Interviewer: The target is an NADH-dependent flavin reductase from Actinomycetes: MIELPAQEVGPDQLRAAFGCFPSGVTAVCAMVDGEPTGMAASSFTSVSMDPALVSICIQNSSRTWRQLRSLLRLGVSVLASGQDPDCRNLARPAGDRFQDVPWGQNADGSVFIEGAAAWLNCGIHTVVPAGDHAIVLLRVHELWCDAAVEPLVFHGSKFRTLAIA

The starting binder is a nanobody, numbered sequentially along its chain: QVQLVESGGGLVQAGGSLRLSCAASGFTGRIYYAHWYRQAPGKEREWVAAINIRRGSTHYADSVKGRFTISRDNAKNTVYLQMNSLKPEDTAVYYCNVLAWTDDHRIENYWGQGTQVTVSA

Backbone model:
């Protein structure tokens, strides 16, 4: 293992260190004014079984979050292996993020990505200020999942798949 | 119109078996997931089993794992729940639930009317 020298805590060093931690990839989506709206997030974490809570971390400056934060229901899709194009489309700074994304909406306006490993129909439970981000706790009201579907993984600034150890 | 019709419930002695069926008709989209739920008198509805219709993968609640098997027959558009080694605690109304995607970007969640299962000591 390479020994790293002690470094100052700066943005580049933080990004490097955070990139060492592998994550899943989620899409957080809903209908806004008749159109699908959403963002990709790799900060998803399970929080509580009772009540059923998950969290995501959102930049305070996120324009997409400003559109989503007032909605009653948000669709959270745990993206599957091979859905990195969907993730890239959702991360585009401009244009129709959903043009090439296989999406569907519930009656409550939550939006999900077809083929995902799991879908969580969520409502905002609590928003906790956390520096330049907020921790958004989401109450899970309904879910669908298939644990046999391989997840999309993000690590080292690359999309990856799992191998059985 | 979309309809889910459960059948196969009834009275059975403990240790016995039943096979529930959920016949689906009237779908214009793709069925993605099917679930069985149950609700005993005075209790909340609880999830029992799930199947991914496209992949065939299955999942079970801990209370039924090893005793119950969810399956499907694509030719009959029907989902089954094989219930073996039944216990009095399995007494409940059993509901079929189906998640489907329509061609116009809608996800629809359908419920059957339920079928009663009663397990006597």
């Amino acid at each position: 293992m390479i020994e790293l020298p002690a470094q100052e805590v700066g943005p580049d060093q933080l990004r490097a260190a955070f990139g060492c931690f592998p994550s899943g990839v989620t899409a957080v989506c809903a209908m806004v004014d008749g159109e699908p709206t959403g963002m990709a997030a790799s900060s998803f974490t399970s929080v509580s079984m009772d009540p059923a809570l998950v969290s995501i971390c959102i930049q305070n400056s996120s324009r997409t979050w400003r559109q989503l934060r007032s909605l009653l229901r948000l669709g959270v899709s745990v993206l599957a292996s091979g859905q990195d194009p969907d993730c890239r489309n959702l991360a585009r700074p401009a244009g129709d993020r959903f043009q090439d994304v296989p999406w569907g909406q519930n009656a409550d306006g939550s939006v999900f990505i077809e083929g995902a490993a799991a879908w969580l129909n969520c409502g905002i439970h609590t928003v906790v200020p956390a520096g330049d981000h907020a921790i958004v706790l989401l109450r899970v009201h309904e879910l669908w999942c298939d644990a046999a579907v391989e997840p999309l993984v993000f690590h080292g600034s690359k999309f990856r798949t799992l191998a059985i150890a | 119109q979309v309809q889910l019709v459960e059948s196969g419930g009834g009275l059975v002695q403990a240790g016995g078996s039943l096979r529930l069926s959920c016949a689906a008709s009237g779908f214009t989209g793709r069925i993605y997931y099917a679930h069985w739920y149950r609700q005993a008198p005075g209790k909340e509805r609880e999830w029992v089993a799930a199947i991914n219709i496209r992949r065939g993968s299955t999942h079970y609640a801990d209370s039924v794992k090893g005793r119950f098997t969810i399956s499907r027959d694509n030719a009959k558009n029907t989902v089954y729940l094989q219930m073996n080694s039944l216990k009095p605690e399995d007494t409940a109304v059993y509901y079929c639930n189906v998640l489907a995607w329509t061609d116009d970007h809608r996800i629809e969640n359908y419920w059957g009317q339920g079928t009663q299962v009663t397990v006597s000591a």

Where do they meet?

Designer: At target strand residues W103 to N106, F112, I113, W119 and W144, and loops around E114 and D146. The structures and outcomes here are computed, not measured. Each variant is compared with the parent, the best design so far.

Interviewer: In the binder's CDR3, I107 lies against target G104, Q105 and F112, pairing backbones with Q105. I107L would impair predicted recognition. True?

Designer: True, severely. No reliable binding arrangement emerges. Leucine is equally hydrophobic, so shape probably matters: isoleucine's branch next to the backbone favors strand-like pairing.

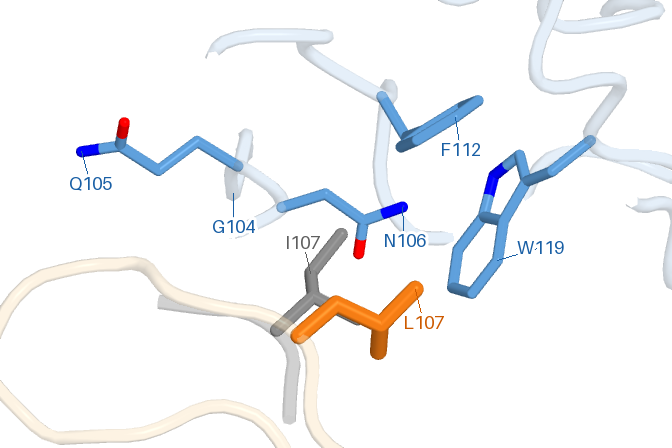
I107L near target G104, Q105 and F112, with the old side chain gray, the new one orange and target residues blue. Throughout, dashed lines are the polar contacts of just the one model drawn; a bond that most other predictions lack is treated as absent in the text.

Interviewer: Binder R30 in CDR1 forms a salt bridge with target E114, and S57 in CDR2 hydrogen-bonds to target D146. How would R30G/S57G change the interaction?

Designer: It is predicted to weaken it greatly, leaving the docking uncertain. Glycine can supply neither side-chain interaction, though either loss might be responsible.

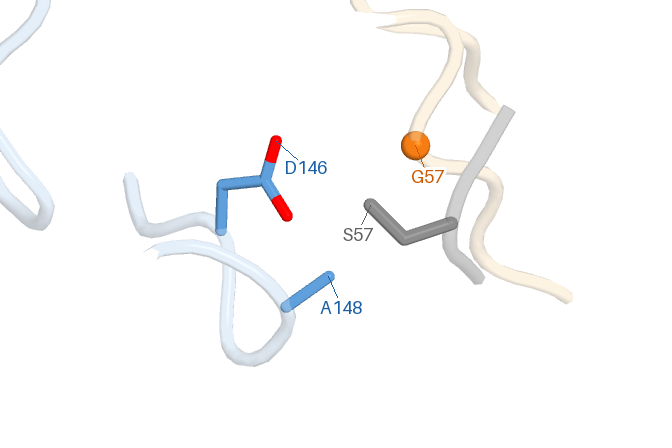
S57G near target D146 and A148.

Interviewer: Binder L99 in CDR3 rests against target W119 and W144. Does L99D bind more tightly than the parent?

Designer: No, predicted binding is far weaker, with no dependable placement. Burying a short, charged side chain against tryptophans is probably costly.

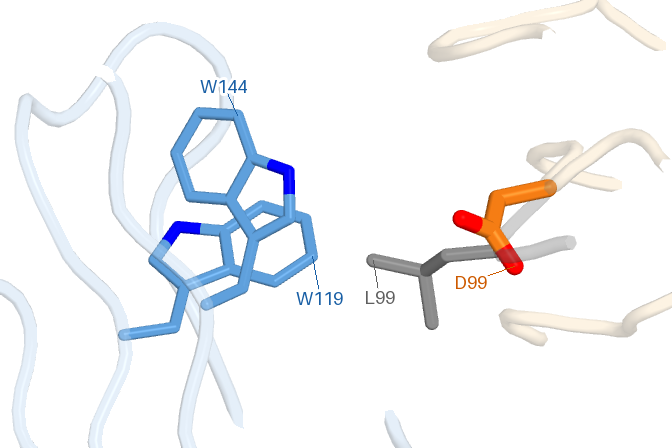
L99D beside target W119 and W144.

Interviewer: Besides R30's salt bridge, binder R54 grazes target E114 and binder R106 grazes Q105. Should R30K/R54L/R106D bind worse?

Designer: Yes, much worse in the prediction, which settles on no clear complex. Lysine keeps its charge, but the other edits make the binder less positive near an acidic site. Their effects can't be separated.

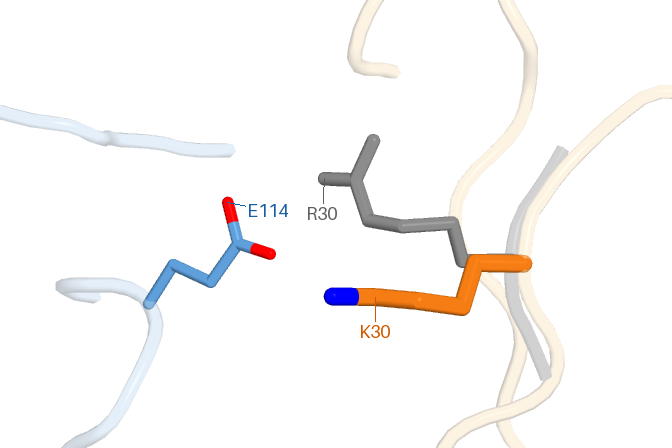
R30K near target E114, laid onto the parent's pose.

Interviewer: Binder H59 in CDR2 hydrogen-bonds to target D146 and touches A147, while I107 meets the Q105 strand. True or false: H59K/I107Q binds less tightly.

Designer: True, far less tightly by prediction, with no trustworthy pose. Polar glutamine may suit the F112 surface poorly, but H59K could contribute.

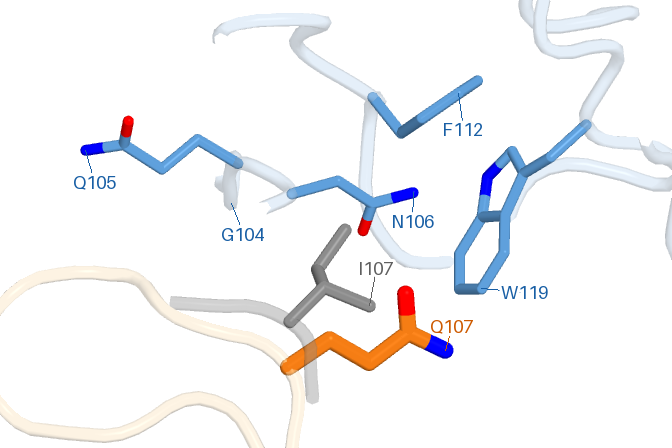
I107Q near target G104, Q105 and F112.

Interviewer: Binder H105 in CDR3 leans on target W103, hydrogen-bonds to its backbone and pairs backbones with Q105. Would H105P be an upgrade?

Designer: No, a large predicted downgrade, and the docking becomes unclear. Proline lacks a backbone NH and restricts the chain's shape, which probably disrupts that pairing.

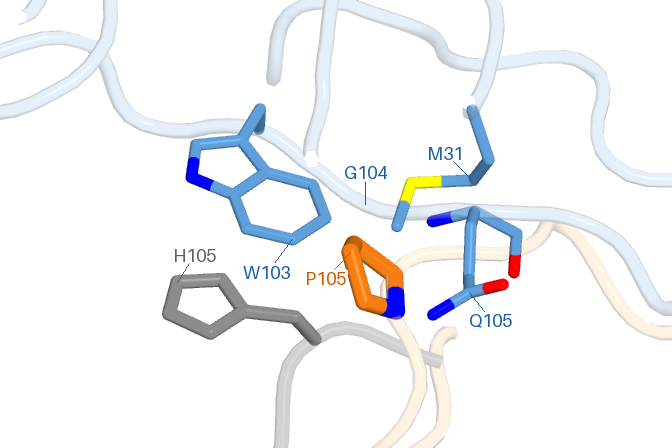
H105P near target W103, G104 and Q105, laid onto the parent's pose.

Interviewer: Binder W101 in CDR3 nestles among target W103, G104, I113, E114 and W119. R30 holds E114, and L99 touches W119 and W144. R30I/L99F/W101Y would impair recognition. True?

Designer: True, predicted recognition falls sharply, without a credible pose. The salt bridge is removed and the hydrophobic contacts are reshaped together, so no single edit can be blamed.

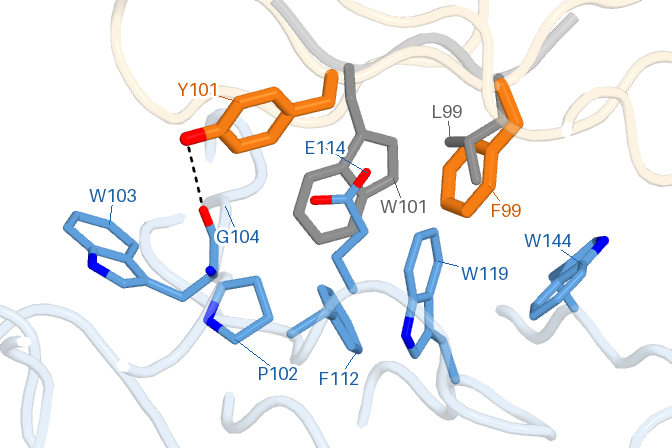
W101Y and L99F near target W103, F112, W119 and W144.

Interviewer: Binder N52 in CDR2 hydrogen-bonds to target D146, and W101 sits between W103 and W119. How would N52S/W101F change the interaction?

Designer: It is predicted to strengthen it, so this becomes the parent. S52 keeps the hydrogen bond, and F101 keeps the old neighbors except I113. Binder Y33 gains a bond to D146's backbone, R55 reaches D146 and I107 reaches N106, while H59 lets go of D146 and A147. The smaller side chains may seat better, though neither is tested alone.

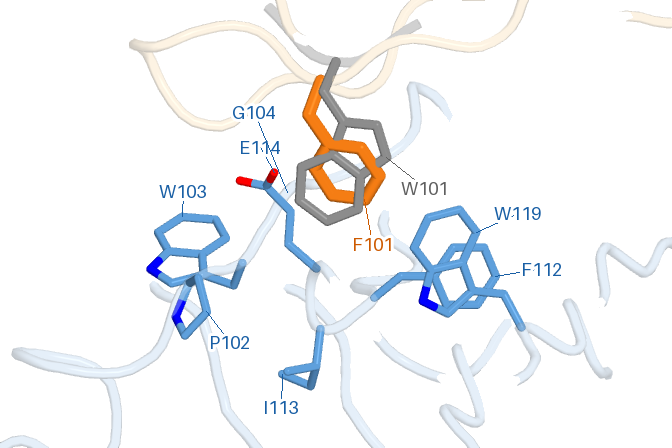
W101F among target W103, G104, E114 and W119.

Interviewer: Binder S57 hydrogen-bonds to target D146. Does S57E bind more tightly?

Designer: Yes, predicted binding is tighter, and the edit is kept. E57 lies against D146 and A147 and hydrogen-bonds to A147's backbone. Binder Y33 adds a bond to the backbone of C145, and R54 to those of G115 and A116. These gains may outweigh having like charges close together.

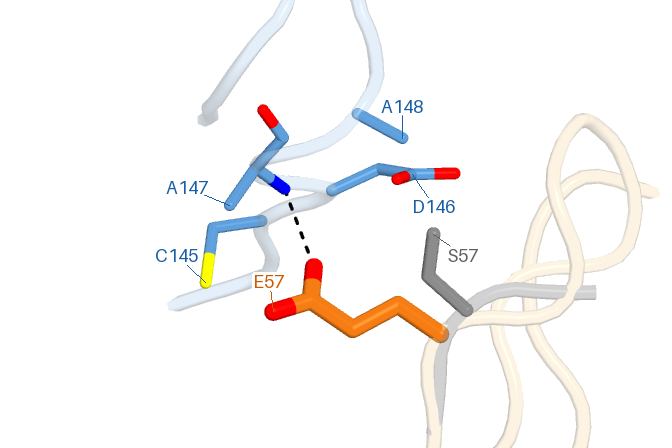
S57E beside target D146, A147 and A148.

Interviewer: Binder Y33 in CDR1 touches target W119, W144 and C145 and hydrogen-bonds to the backbone of C145 and D146. Should Y33V bind worse?

Designer: Yes, it is expected to bind far worse, with no convincing placement. Valine lacks the ring and hydroxyl that appear to link the tryptophans to that backbone.

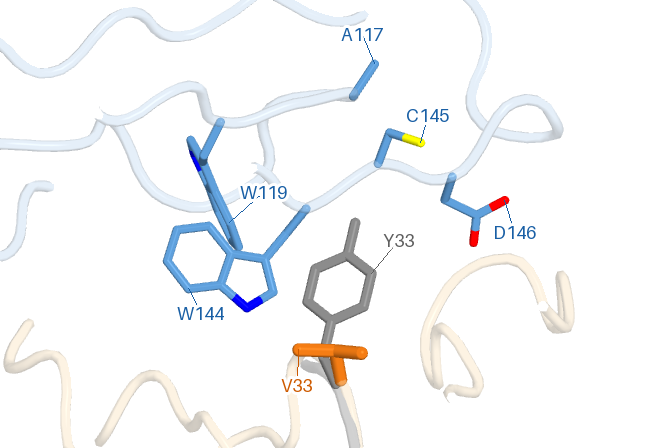
Y33V near target W119, W144, C145 and D146, laid onto the parent's pose.

Interviewer: Binder Y32 hydrogen-bonds to target E114 and touches W119, L99 touches W144, and I107 spans G104 to N106 and F112. True or false: Y32I/L99N/I107E binds less tightly.

Designer: True, by a wide predicted margin, and the pose is unresolved. Losing an aromatic ring while making hydrophobic positions polar plausibly strips the interface, though the shares are unknown.

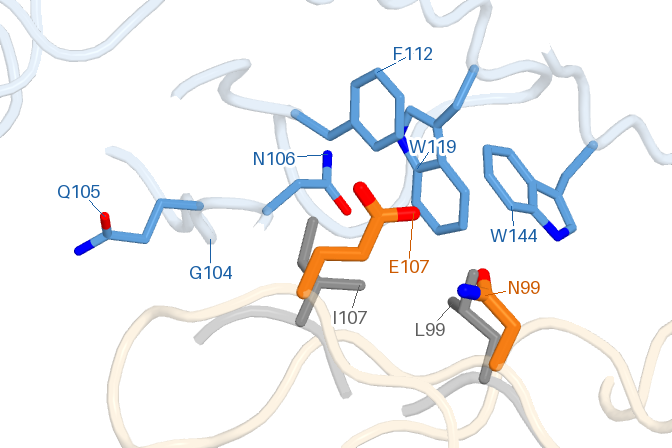
I107E and L99N near target Q105, F112 and W144, laid onto the parent's pose.

Interviewer: Binder R55 touches target D146 and A148, its backbone bonding to D146. E57 sits by D146 and A147, and L99 against W144. Would R55G/E57S/L99R be an upgrade?

Designer: Yes, a predicted upgrade, and the new parent. G55 keeps the backbone bond. The restored S57 hydrogen-bonds to D146 and the backbone of A147 and A148, without the charge repulsion. R99 still touches W144 and bonds to target N106. Binder R54 gains V149 and F101 gains I113, while Y32 loses E114 and Y33 loses W119. Any of the edits could contribute.

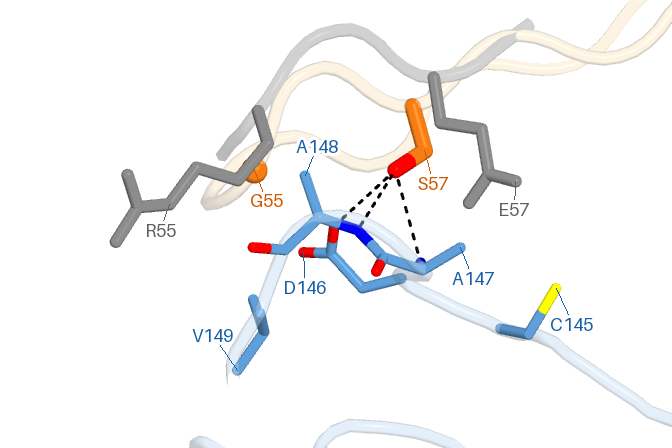
E57S and R55G beside target D146, A147 and A148.

Interviewer: Binder R30 pairs with target E114, S57 holds the D146 loop, and H105 bonds to W103 and Q105. R30H/S57N/H105I would impair recognition. True?

Designer: True, predicted recognition suffers greatly, and no firm pose remains. Histidine is shorter than arginine and mostly neutral, asparagine may crowd the loop, and isoleucine has no side-chain hydrogen bonds. Which matters most is unclear.

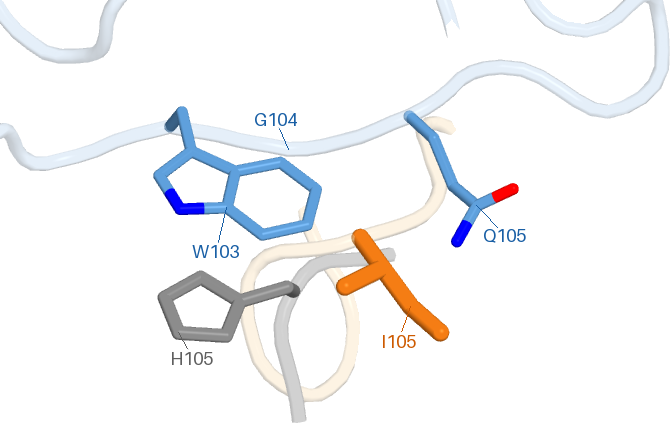
H105I near target W103, G104 and Q105, laid onto the parent's pose.

Interviewer: Binder I107 touches target G104, Q105, N106 and F112. How would I107V change the interaction?

Designer: It likely wouldn't change predicted binding, so the parent stays. V107 loses F112 but retains the rest, including the backbone pairing. Valine branches where isoleucine does, which may explain why it is tolerated when leucine, in an earlier parent, is not.

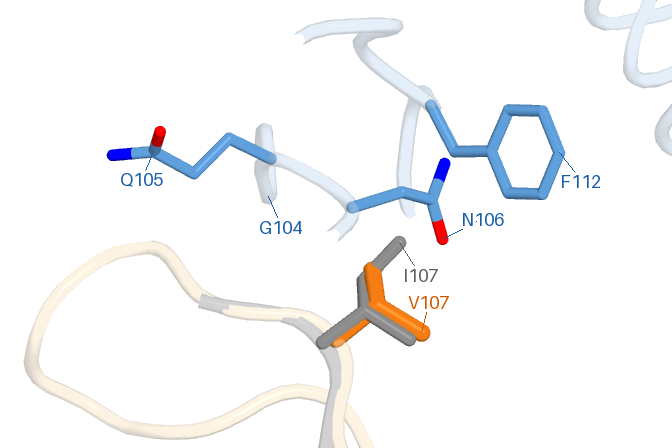
I107V beside target G104, Q105, N106 and F112.

Interviewer: Binder R99 hydrogen-bonds to target N106 and rests on W144. Does R99G bind more tightly?

Designer: No, computed binding is far weaker. G99 makes no lasting contact, and binder Y33 loses C145, although Y32 reaches W144. This position apparently needs a side chain that covers W144, as leucine and arginine do.

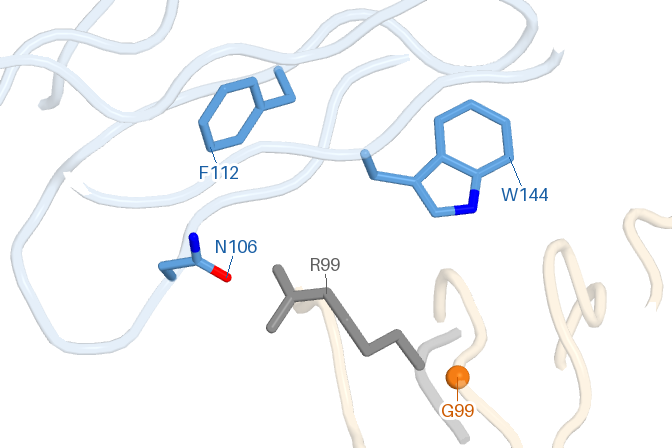
R99G near target N106, F112 and W144.

Interviewer: Binder F101 sits among target W103, G104, F112, I113 and E114. Should F101H bind worse?

Designer: Yes, much worse in the model. H101 hydrogen-bonds to E114 but gives up the snug fit against those neighbors. Binder Y32 regains E114, while Y33 and S57 lose bonds to the backbone of C145 and A148, respectively. A small polar ring seems a poor substitute for a hydrophobic one.

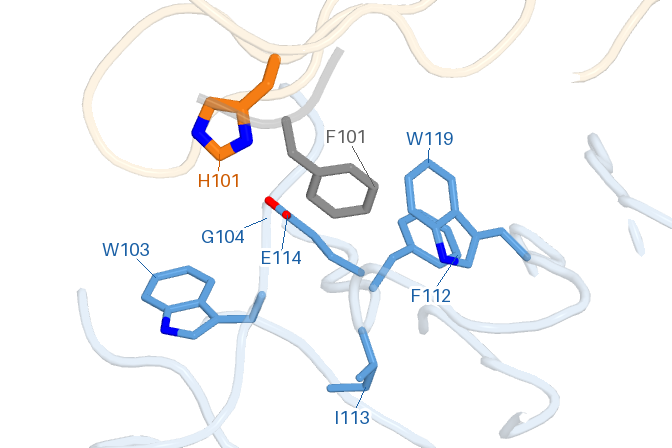
F101H among target W103, F112, I113 and E114.

Interviewer: Binder R30 lies along target E114 and forms a salt bridge with it. True or false: R30Y binds less tightly.

Designer: True, predicted binding is far weaker. Y30 still touches E114, and Y32 gains W144, but the salt bridge is gone. Contact alone apparently can't replace the charge pairing.

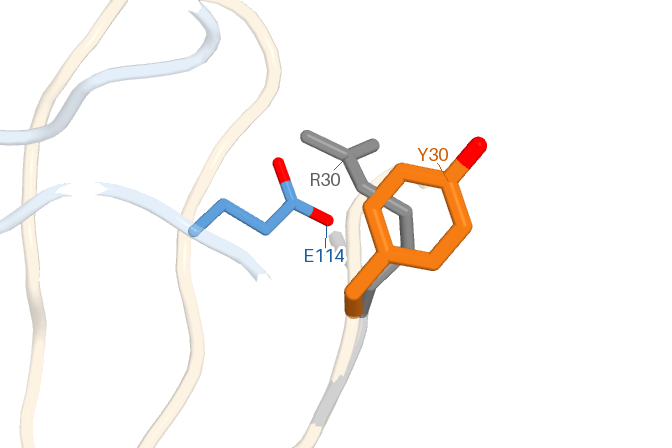
R30Y beside target E114.

Interviewer: Which design comes out best overall?

Designer: The one carrying N52S/R55G/L99R/W101F, with position 57 back at serine. It has a confidently modelled interface and is predicted to bind far better than the start: QVQLVESGGGLVQAGGSLRLSCAASGFTGRIYYAHWYRQAPGKEREWVAAISIRGGSTHYADSVKGRFTISRDNAKNTVYLQMNSLKPEDTAVYYCNVRAFTDDHRIENYWGQGTQVTVSA

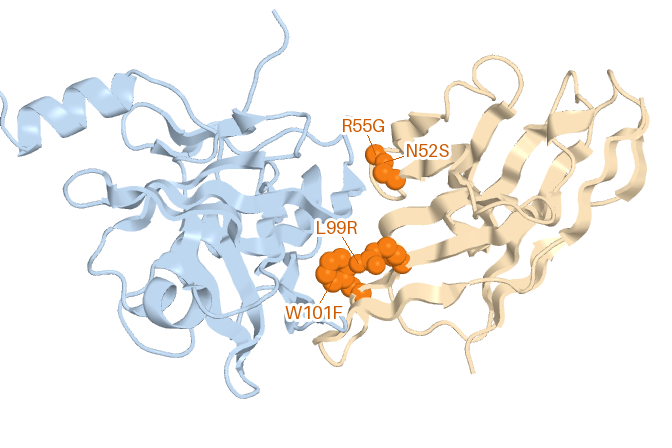
The whole final complex, target pale blue and binder pale orange, with side chains that differ from the start as orange spheres.

Interviewer: What does this target want from a binder?

Designer: The predictions favor a CDR3 that pairs backbones with target Q105, using H105 and a beta-branched hydrophobic residue, isoleucine or valine, at 107. They favor a hydrophobic ring at binder 101, beside target W103, and a side chain at 99 long enough to cover W144. In CDR1, they favor R30 for target E114 and Y33 for W144 and C145. Facing the D146 loop, the best design has serines at 52 and 57 and glycine at 55, though those arrive alongside other edits.

They disfavor tyrosine at binder 30, valine at 33, aspartate or glycine at 99, histidine at 101, proline at 105 and leucine at 107.